# Designing a nanobody against a Paenibacillus phage protein

The target is a phage protein from Paenibacillus, or possibly one domain of it. The site consists mostly of strands, with nearby loops and part of a helix.

Target sequence: MPLIYHFDPEQVRIRETVNEEDVEFELTFLQNESLFSNMREVQKKFEDNDVYTDVLFYLNQDQERQYRIIVRKDFYDDFLLALMKYRIVNKLEWVD

Starting nanobody: QVQLQESGGGLEQAGDSLRLSCAASGLTDSRPMMGWFRQAPGKEREFVAYIDWIVGSTYYTNSVKGRFTISRDNAKNTVYLQMNSLKPEDTAVYYCARSNVIGEEFLESDINYWGQGTQVTVSS

Backbone model:
């Protein structure tokens, strides 16, 4: 039963590439410096411990305001919850 | 191996209806994007319709809105394109397509699996 997310497309663009073992997210932040800064908090949540060793963050360029995140499928829901906690997404729901 | 098998193409007269089917087998994802492209003789392949497999949201190119309906049958892993009020301009090879990219658009560059195509010909 998948968990799906919603976001304000005026503030962030999200692309999700689903692979066999992981998911690659591309998040591009539009005109919202606070939201882009919140993404650093998401990154700290996953990098400042040894529990989430398979969630990898890459910052593309500060001027492009784009993160690329590789998330092992075991951590997919944890990642979405972090996006919700830090207001990157504004709604999560279970589908069927 | 993911495989897409189209069926249902054929020769029709303008105003008639036709239903295309695309059965998917092989690798399964929890949220694939599937849809249809078409290529008329001498033209570039163009987007027709797509469906979000999980949510069921559908999207259409303007020239087919109101005439074509995309749908899915999850139990059969099959996507359908119901083509009503056919026009000669609908004549093309129709390709089933699947993308592992979830986003706002169903881009040809994001397609990782294509069917072999099925011919639809509409005579006036």
């Amino acid at each position: 039963m998948p968990l799906i997310y919603h976001f304000d497309p005026e503030q962030v663009r999200i692309r999700e590439t689903v692979n066999e073992e992981d998911v690659e997210f591309e998040l591009t932040f539009l005109q919202n410096e606070s939201l882009f800064s919140n993404m650093r908090e998401v990154q700290k949540k996953f990098e400042d411990n040894d529990v989430y060793t398979d969630v990898l963050f890459y910052l593309n360029q500060d001027q492009e305001r784009q993160y690329r995140i590789i998330v092992r499928k075991d951590f997919y829901d944890d990642f979405l919850l972090a996006l919700m906690k830090y207001r990157i997404v504004n709604k999560l729901e279970w589908v069927d | 191996q993911v495989q897409l098998q189209e069926s249902g193409g054929g020769l029709e007269q303008a105003g008639d209806s036709l239903r295309l089917s695309c059965a998917a087998s092989g690798l399964t994802d929890s949220r694939p994007m599937m849809g249809w492209f078409r290529q008329a003789p001498g033209k570039e392949r163009e987007f027709v319709a797509y469906i979000d497999w999980i949510v069921g949201s559908t999207y259409y190119t303007n020239s087919v809105k109101g005439r074509f309906t995309i749908s899915r049958d999850n139990a059969k892993n099959t996507v359908y394109l119901q083509m009503n009020s056919l026009k000669p301009e609908d004549t093309a090879v129709y390709y089933c397509a699947r993308s592992n990219v979830i986003g706002e658009e169903f881009l040809e560059s994001d397609i990782n699996y294509w069917g072999q195509g099925t011919q639809v010909t509409v005579s006036s």

All structures and effects described here come from computation, and none has been measured. Numbering runs sequentially along each chain rather than following an antibody scheme.

At the start, the binder's CDR3 lies along the target's R15–V18 strand, while CDR1 touches target V18 and CDR2 touches target V95. Mutations are always in the binder. Each variant is compared with the parent sequence, the best design so far, which changes only where stated.

## CDR3 and CDR1

Problem: What does G103A do in CDR3?

Solution: Predicted binding is stronger, and this variant becomes the parent. Glycine only grazes target I14, whereas alanine also brushes R15. Binder R31 and E104 gain packing on target I4 and F7, respectively, while binder D29 leaves target V18. The methyl group may steady the flexible loop.

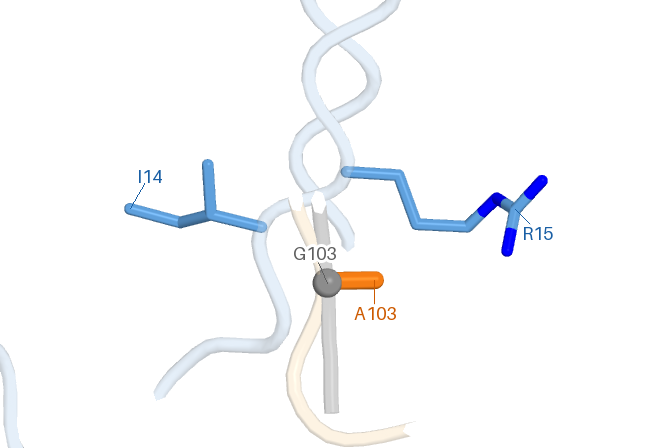
G103A beside target I14 and R15, with the old side chain gray, the new one orange and target residues blue. Each close-up shows one of several predicted models, with close polar atoms joined by dashes; some don't hold up in repeat predictions, and the text doesn't count them.

Problem: How does R31Q/D110T, spanning CDR1 and CDR3, fare?

Solution: It is predicted to bind far more weakly, and no reliable pose emerges. In the parent, R31 rests on target I4 and D110 forms a salt bridge with target R15. Losing that charge pair is a plausible cause, but neither mutation is tested alone.

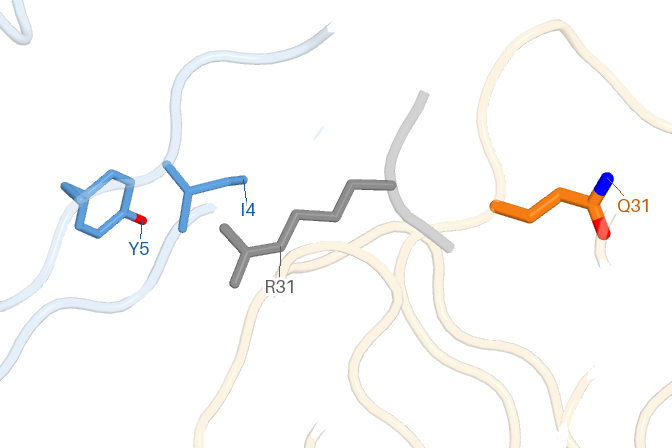
R31Q near target I4 and Y5, overlaid on the parent's pose.

Problem: What follows from V101Y in CDR3?

Solution: The mutation is predicted to destabilize the complex greatly, leaving its arrangement uncertain. Valine sits against target T17, where an aromatic ring probably lacks room.

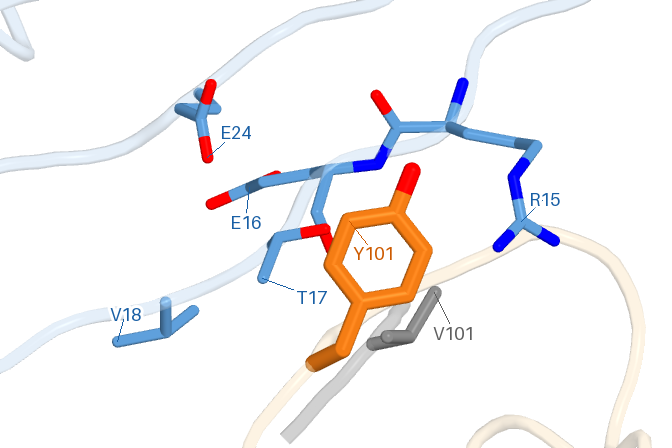
V101Y near target R15–V18 and E24, overlaid on the parent's pose.

Problem: What about V101P/A103L?

Solution: Predicted binding is much weaker, again without a dependable pose. V101 normally meets target T17, and A103 skims I14 and R15. Proline could distort the backbone, or leucine could crowd the strand.

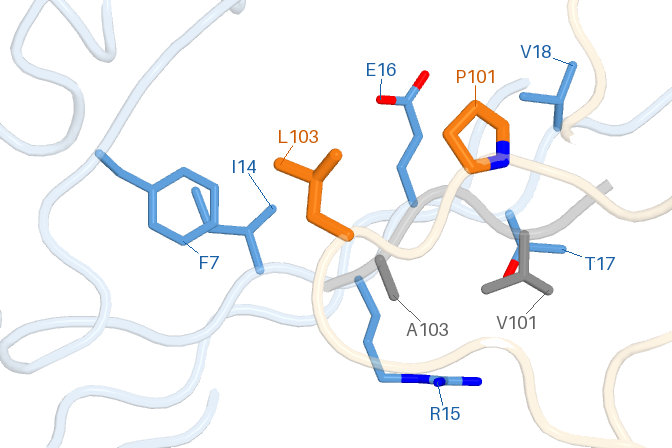
V101P/A103L near target F7 and I14–V18, overlaid on the parent's pose.

Problem: How does R31F affect the complex?

Solution: Predicted binding is about the same. Phenylalanine gives up arginine's contact with target I4 and finds no lasting partner. Binder P32 gains target V18, while binder I54 and V101 lose target V95 and T17. The I4 contact appears dispensable.

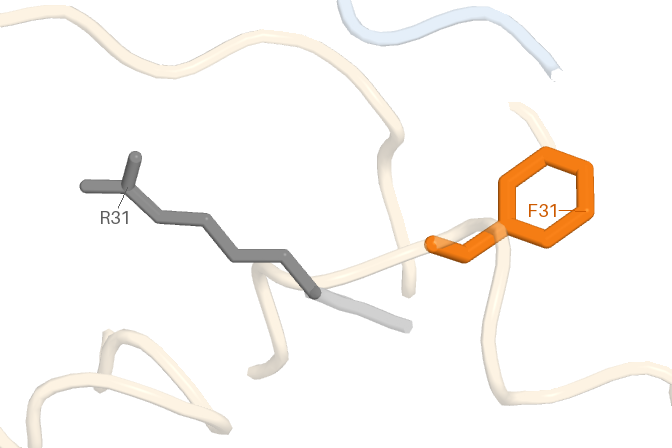
R31F with the parent overlaid on the new pose and no target residue near enough to draw.

## CDR3 along the target strand

Problem: V101I adds one carbon. What is its effect?

Solution: The variant is predicted to bind much more weakly. Isoleucine keeps target T17 and adds R15, while binder R31 leaves target I4. These contacts hardly explain so large a drop, but together with V101Y the result suggests a tight size limit.

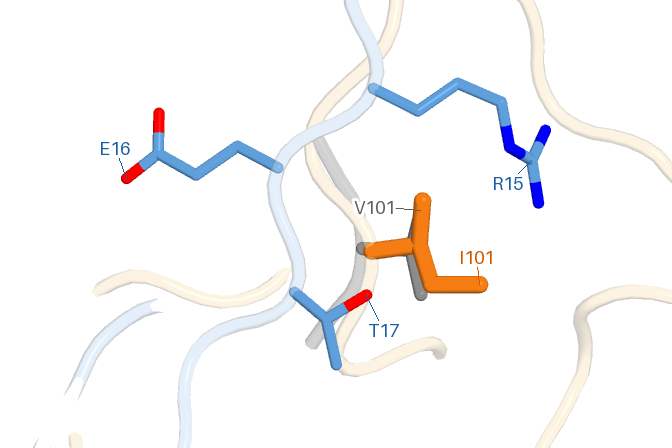
V101I beside target R15, E16 and T17.

Problem: What happens with E104D?

Solution: Predicted binding hardly changes. The shorter aspartate keeps the charge but no longer rests on target F7, and binder R31 loses target I4. Packing on F7 seems to contribute little.

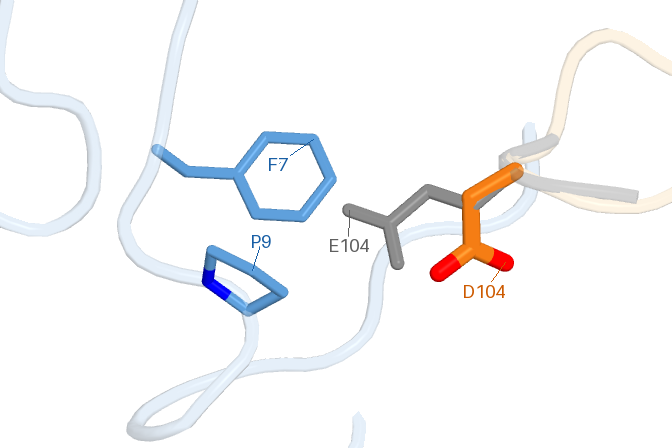
E104D near target F7 and P9.

Problem: How does I102V/E104T compare with the parent?

Solution: It is predicted to destabilize the complex severely, and its pose is unresolved. Parent I102 packs on target E16 and shares a backbone hydrogen bond with it, while E104 touches target F7. Reduced packing at 102 or lost charge at 104 could be responsible.

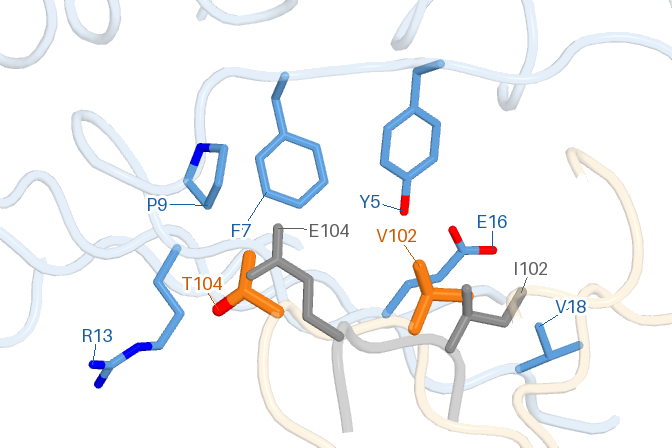
I102V/E104T near target Y5, F7, R13, E16 and V18.

Problem: N100D swaps an amide for an acid. What results?

Solution: Predicted binding is weaker. The backbone-to-backbone hydrogen bond with target V18 survives, but the side chain's bond to the V18 backbone disappears. Aspartate cannot donate a hydrogen bond as asparagine does, and its charge may sit poorly here.

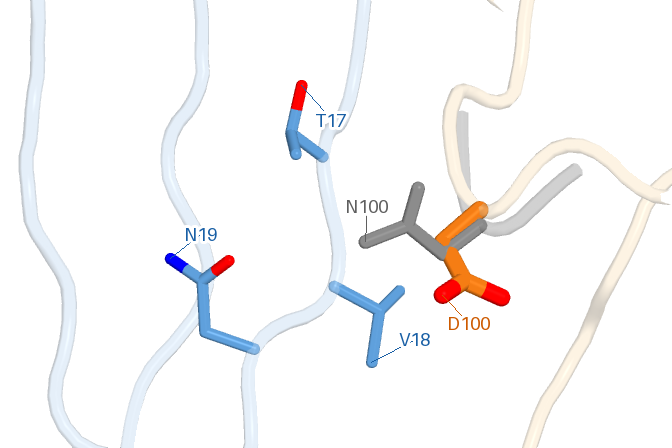
N100D beside target T17, V18 and N19.

Problem: What does V55W/I102Y, in CDR2 and CDR3, do?

Solution: This pair is predicted to bind far more weakly, with no trustworthy pose. V55 lightly touches target I4 in the parent, and I102 lies against target E16. Either new ring might be too bulky.

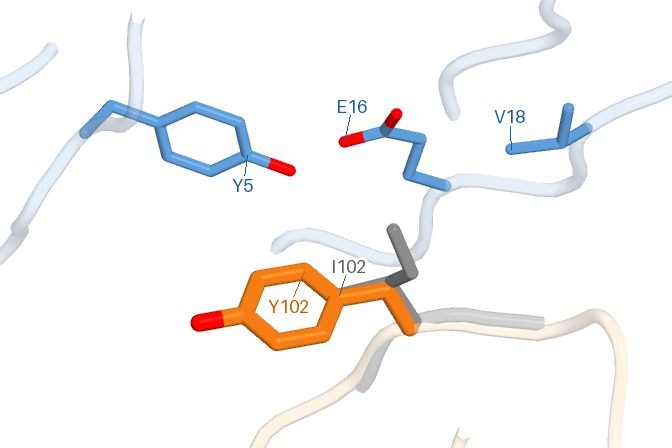
I102Y near target Y5, E16 and V18.

Problem: What is the effect of N100V?

Solution: Predicted binding is much weaker. Both hydrogen bonds to target V18 vanish, and valine merely skims E16, T17 and V18. Its branched, nonpolar side chain may disturb the backbone pairing that aspartate preserves.

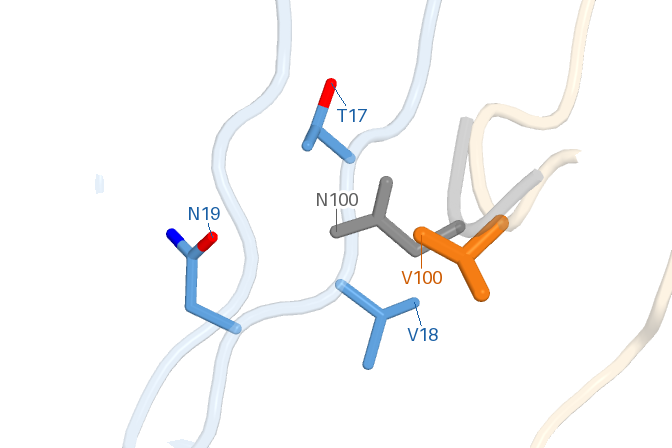
N100V beside target T17, V18 and N19.

Problem: How does V101I/E105D fare?

Solution: It is predicted to destabilize the complex greatly. Position 101 still touches target T17, and 105 keeps its salt bridge to target R15. Binder R31 even gains a salt bridge to target E16 and a hydrogen bond to Y76, and binder I102 reaches target V18. The contacts do not explain the loss, though V101I alone is enough to cause a large one.

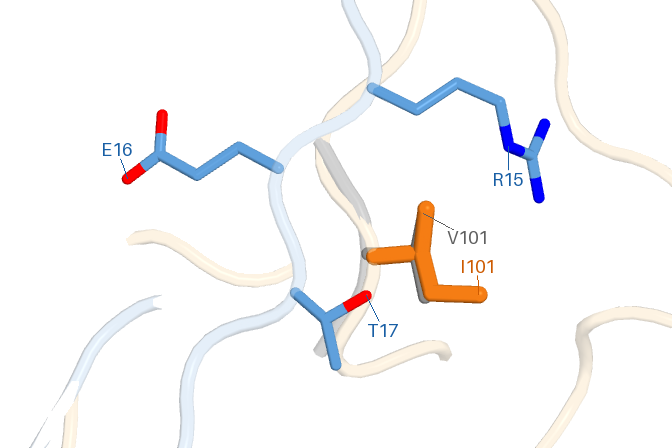
V101I beside target R15, E16 and T17.

## Across the three CDR loops

Problem: What comes of R31Y/I54L, in CDR1 and CDR2?

Solution: Predicted binding is essentially unchanged. Tyrosine loses target I4, as phenylalanine does. I54 packs on target P2 and V95, whereas leucine keeps only P2. Binder V55 takes over V95, which may compensate.

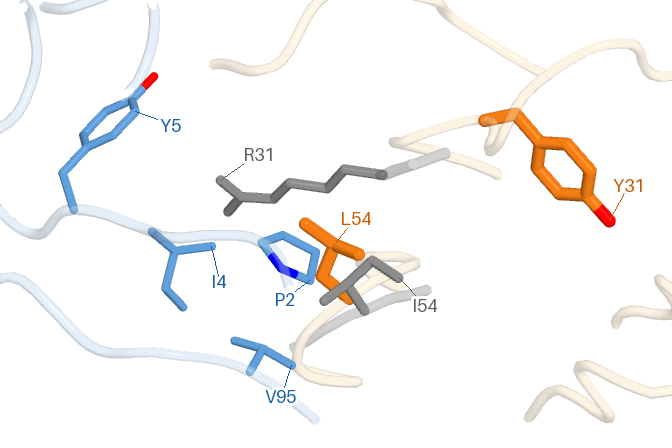
R31Y/I54L near target P2, I4, Y5 and V95.

Problem: What does N100M/I102N do in CDR3?

Solution: The variant is predicted to bind far more weakly. Backbone bonds to target V18 and E16 persist, as does packing on E16, but the side-chain bond at 100 is gone and the pose shifts. Binder R31 trades target I4 for a hydrogen bond to Y76, binder V101 gains target R15, and binder I54 loses target V95. Backbone pairing alone seems insufficient, although the two mutations' effects cannot be separated.

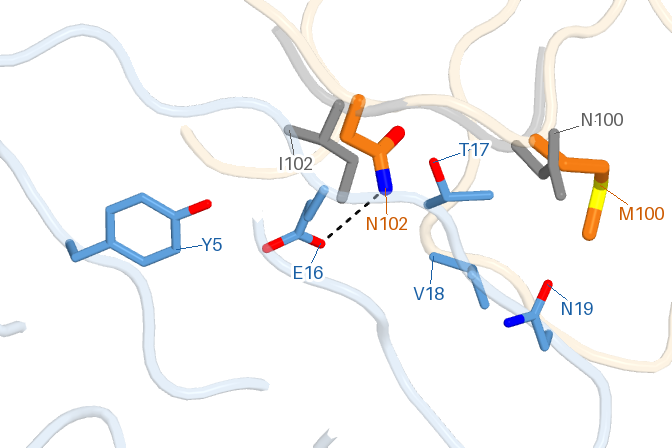
N100M/I102N near target Y5 and E16–N19.

Problem: How does E104W affect the complex?

Solution: It is predicted to destabilize it. Tryptophan packs on target R13 in place of F7. Since E104D loses F7 at no apparent cost, the likelier causes are added bulk or the loss of negative charge near target arginines.

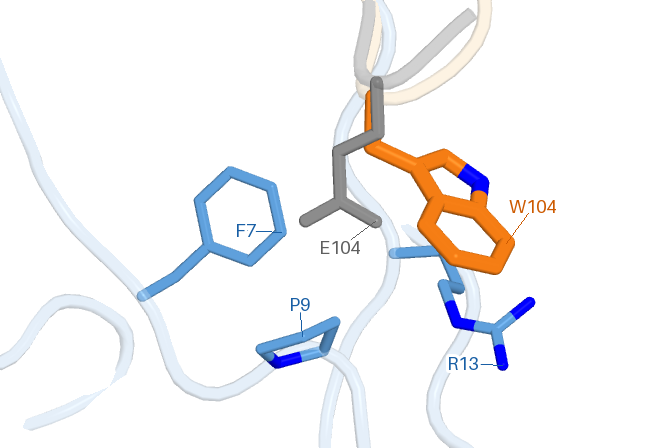
E104W near target F7, P9 and R13.

Problem: What follows from I102T?

Solution: Predicted binding is much weaker. Threonine keeps the backbone bond to target E16 but no longer packs against that residue, and binder E104 leaves target F7. Isoleucine's larger nonpolar surface probably helps seat the loop.

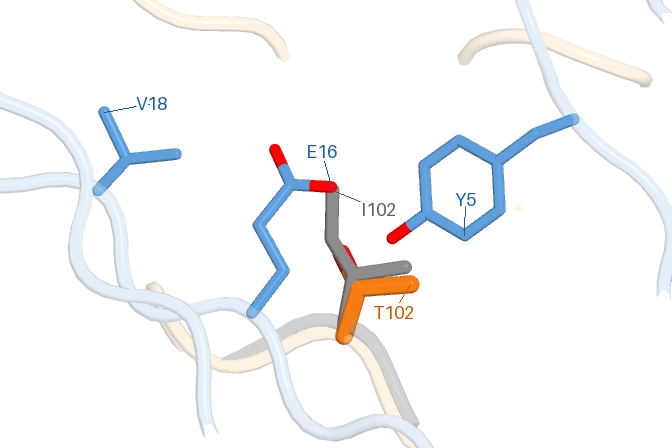
I102T near target Y5, E16 and V18.

## CDR2 and CDR1

Problem: What does I54V do in CDR2?

Solution: The variant is predicted to bind more tightly and becomes the parent. Valine packs on target P2 and V95 just as isoleucine does, so the contacts leave the gain unexplained. The smaller side chain may fit this nonpolar patch more comfortably.

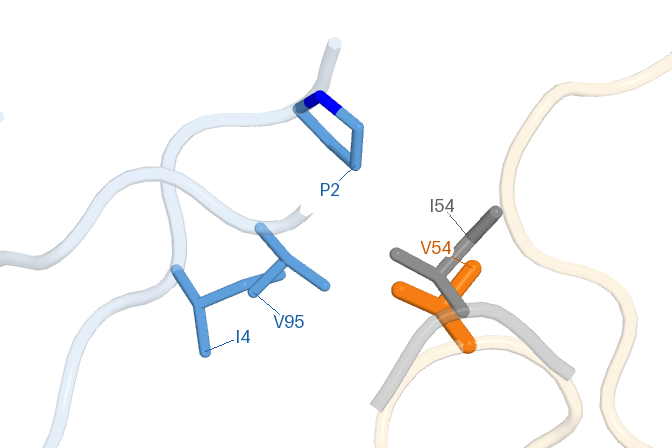
I54V near target P2, I4 and V95.

Problem: How does P32F/V55A compare?

Solution: It is predicted to stabilize the complex, and both mutations are kept. Neither proline nor phenylalanine at 32 holds a steady target contact. Alanine only brushes target I4, where V55 packs, and binder N100 loses its side-chain bond to target V18, so that bond is evidently not essential. The gain might reflect a change in loop shape, but it cannot be assigned to either mutation.

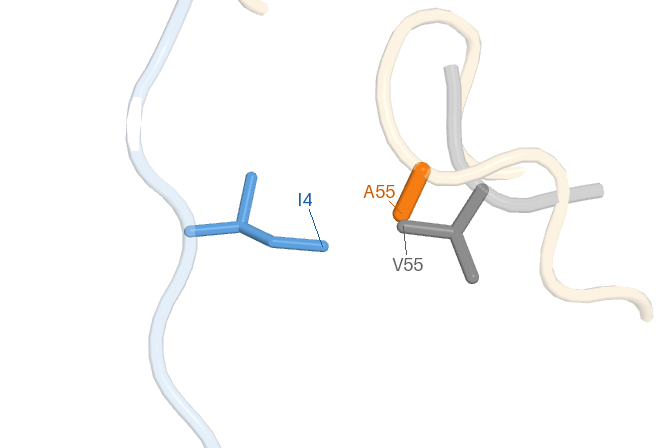
V55A beside target I4.

## What the target wants from a binder

The best design carries P32F/I54V/V55A/G103A. It has a confidently modelled interface and is predicted to bind far more tightly than the starting nanobody.

Final sequence: QVQLQESGGGLEQAGDSLRLSCAASGLTDSRFMMGWFRQAPGKEREFVAYIDWVAGSTYYTNSVKGRFTISRDNAKNTVYLQMNSLKPEDTAVYYCARSNVIAEEFLESDINYWGQGTQVTVSS

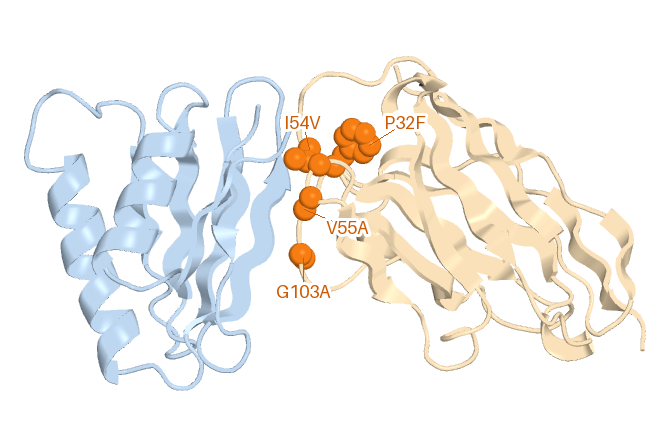
The final complex, with the target pale blue, the binder pale orange and the mutated side chains as orange spheres.

The predictions favor a CDR3 that pairs backbone to backbone with the target strand, joining binder N100 to target V18 and binder I102 to target E16. They prefer asparagine at 100, a compact valine at 101 against target T17, nonpolar isoleucine at 102, and alanine over glycine at 103.

Acidic side chains appear to suit the target's arginines. In the best design, binder E105 forms salt bridges with target R13 and R15, and binder D110 with R15, though neither is tested alone. Position 104 accepts either acid.

In CDR2, the predictions favor valine at 54 against target P2 and V95, and alanine at 55 when combined with F32 in CDR1. Binder R31 ends up contacting target I4 and E16, but its position tolerated aromatic replacements in an earlier parent.

The changes to avoid are larger side chains at 101, a smaller polar one at 102, aspartate or valine at 100, and tryptophan at 104. Extra contacts alone are no guarantee of stronger predicted binding.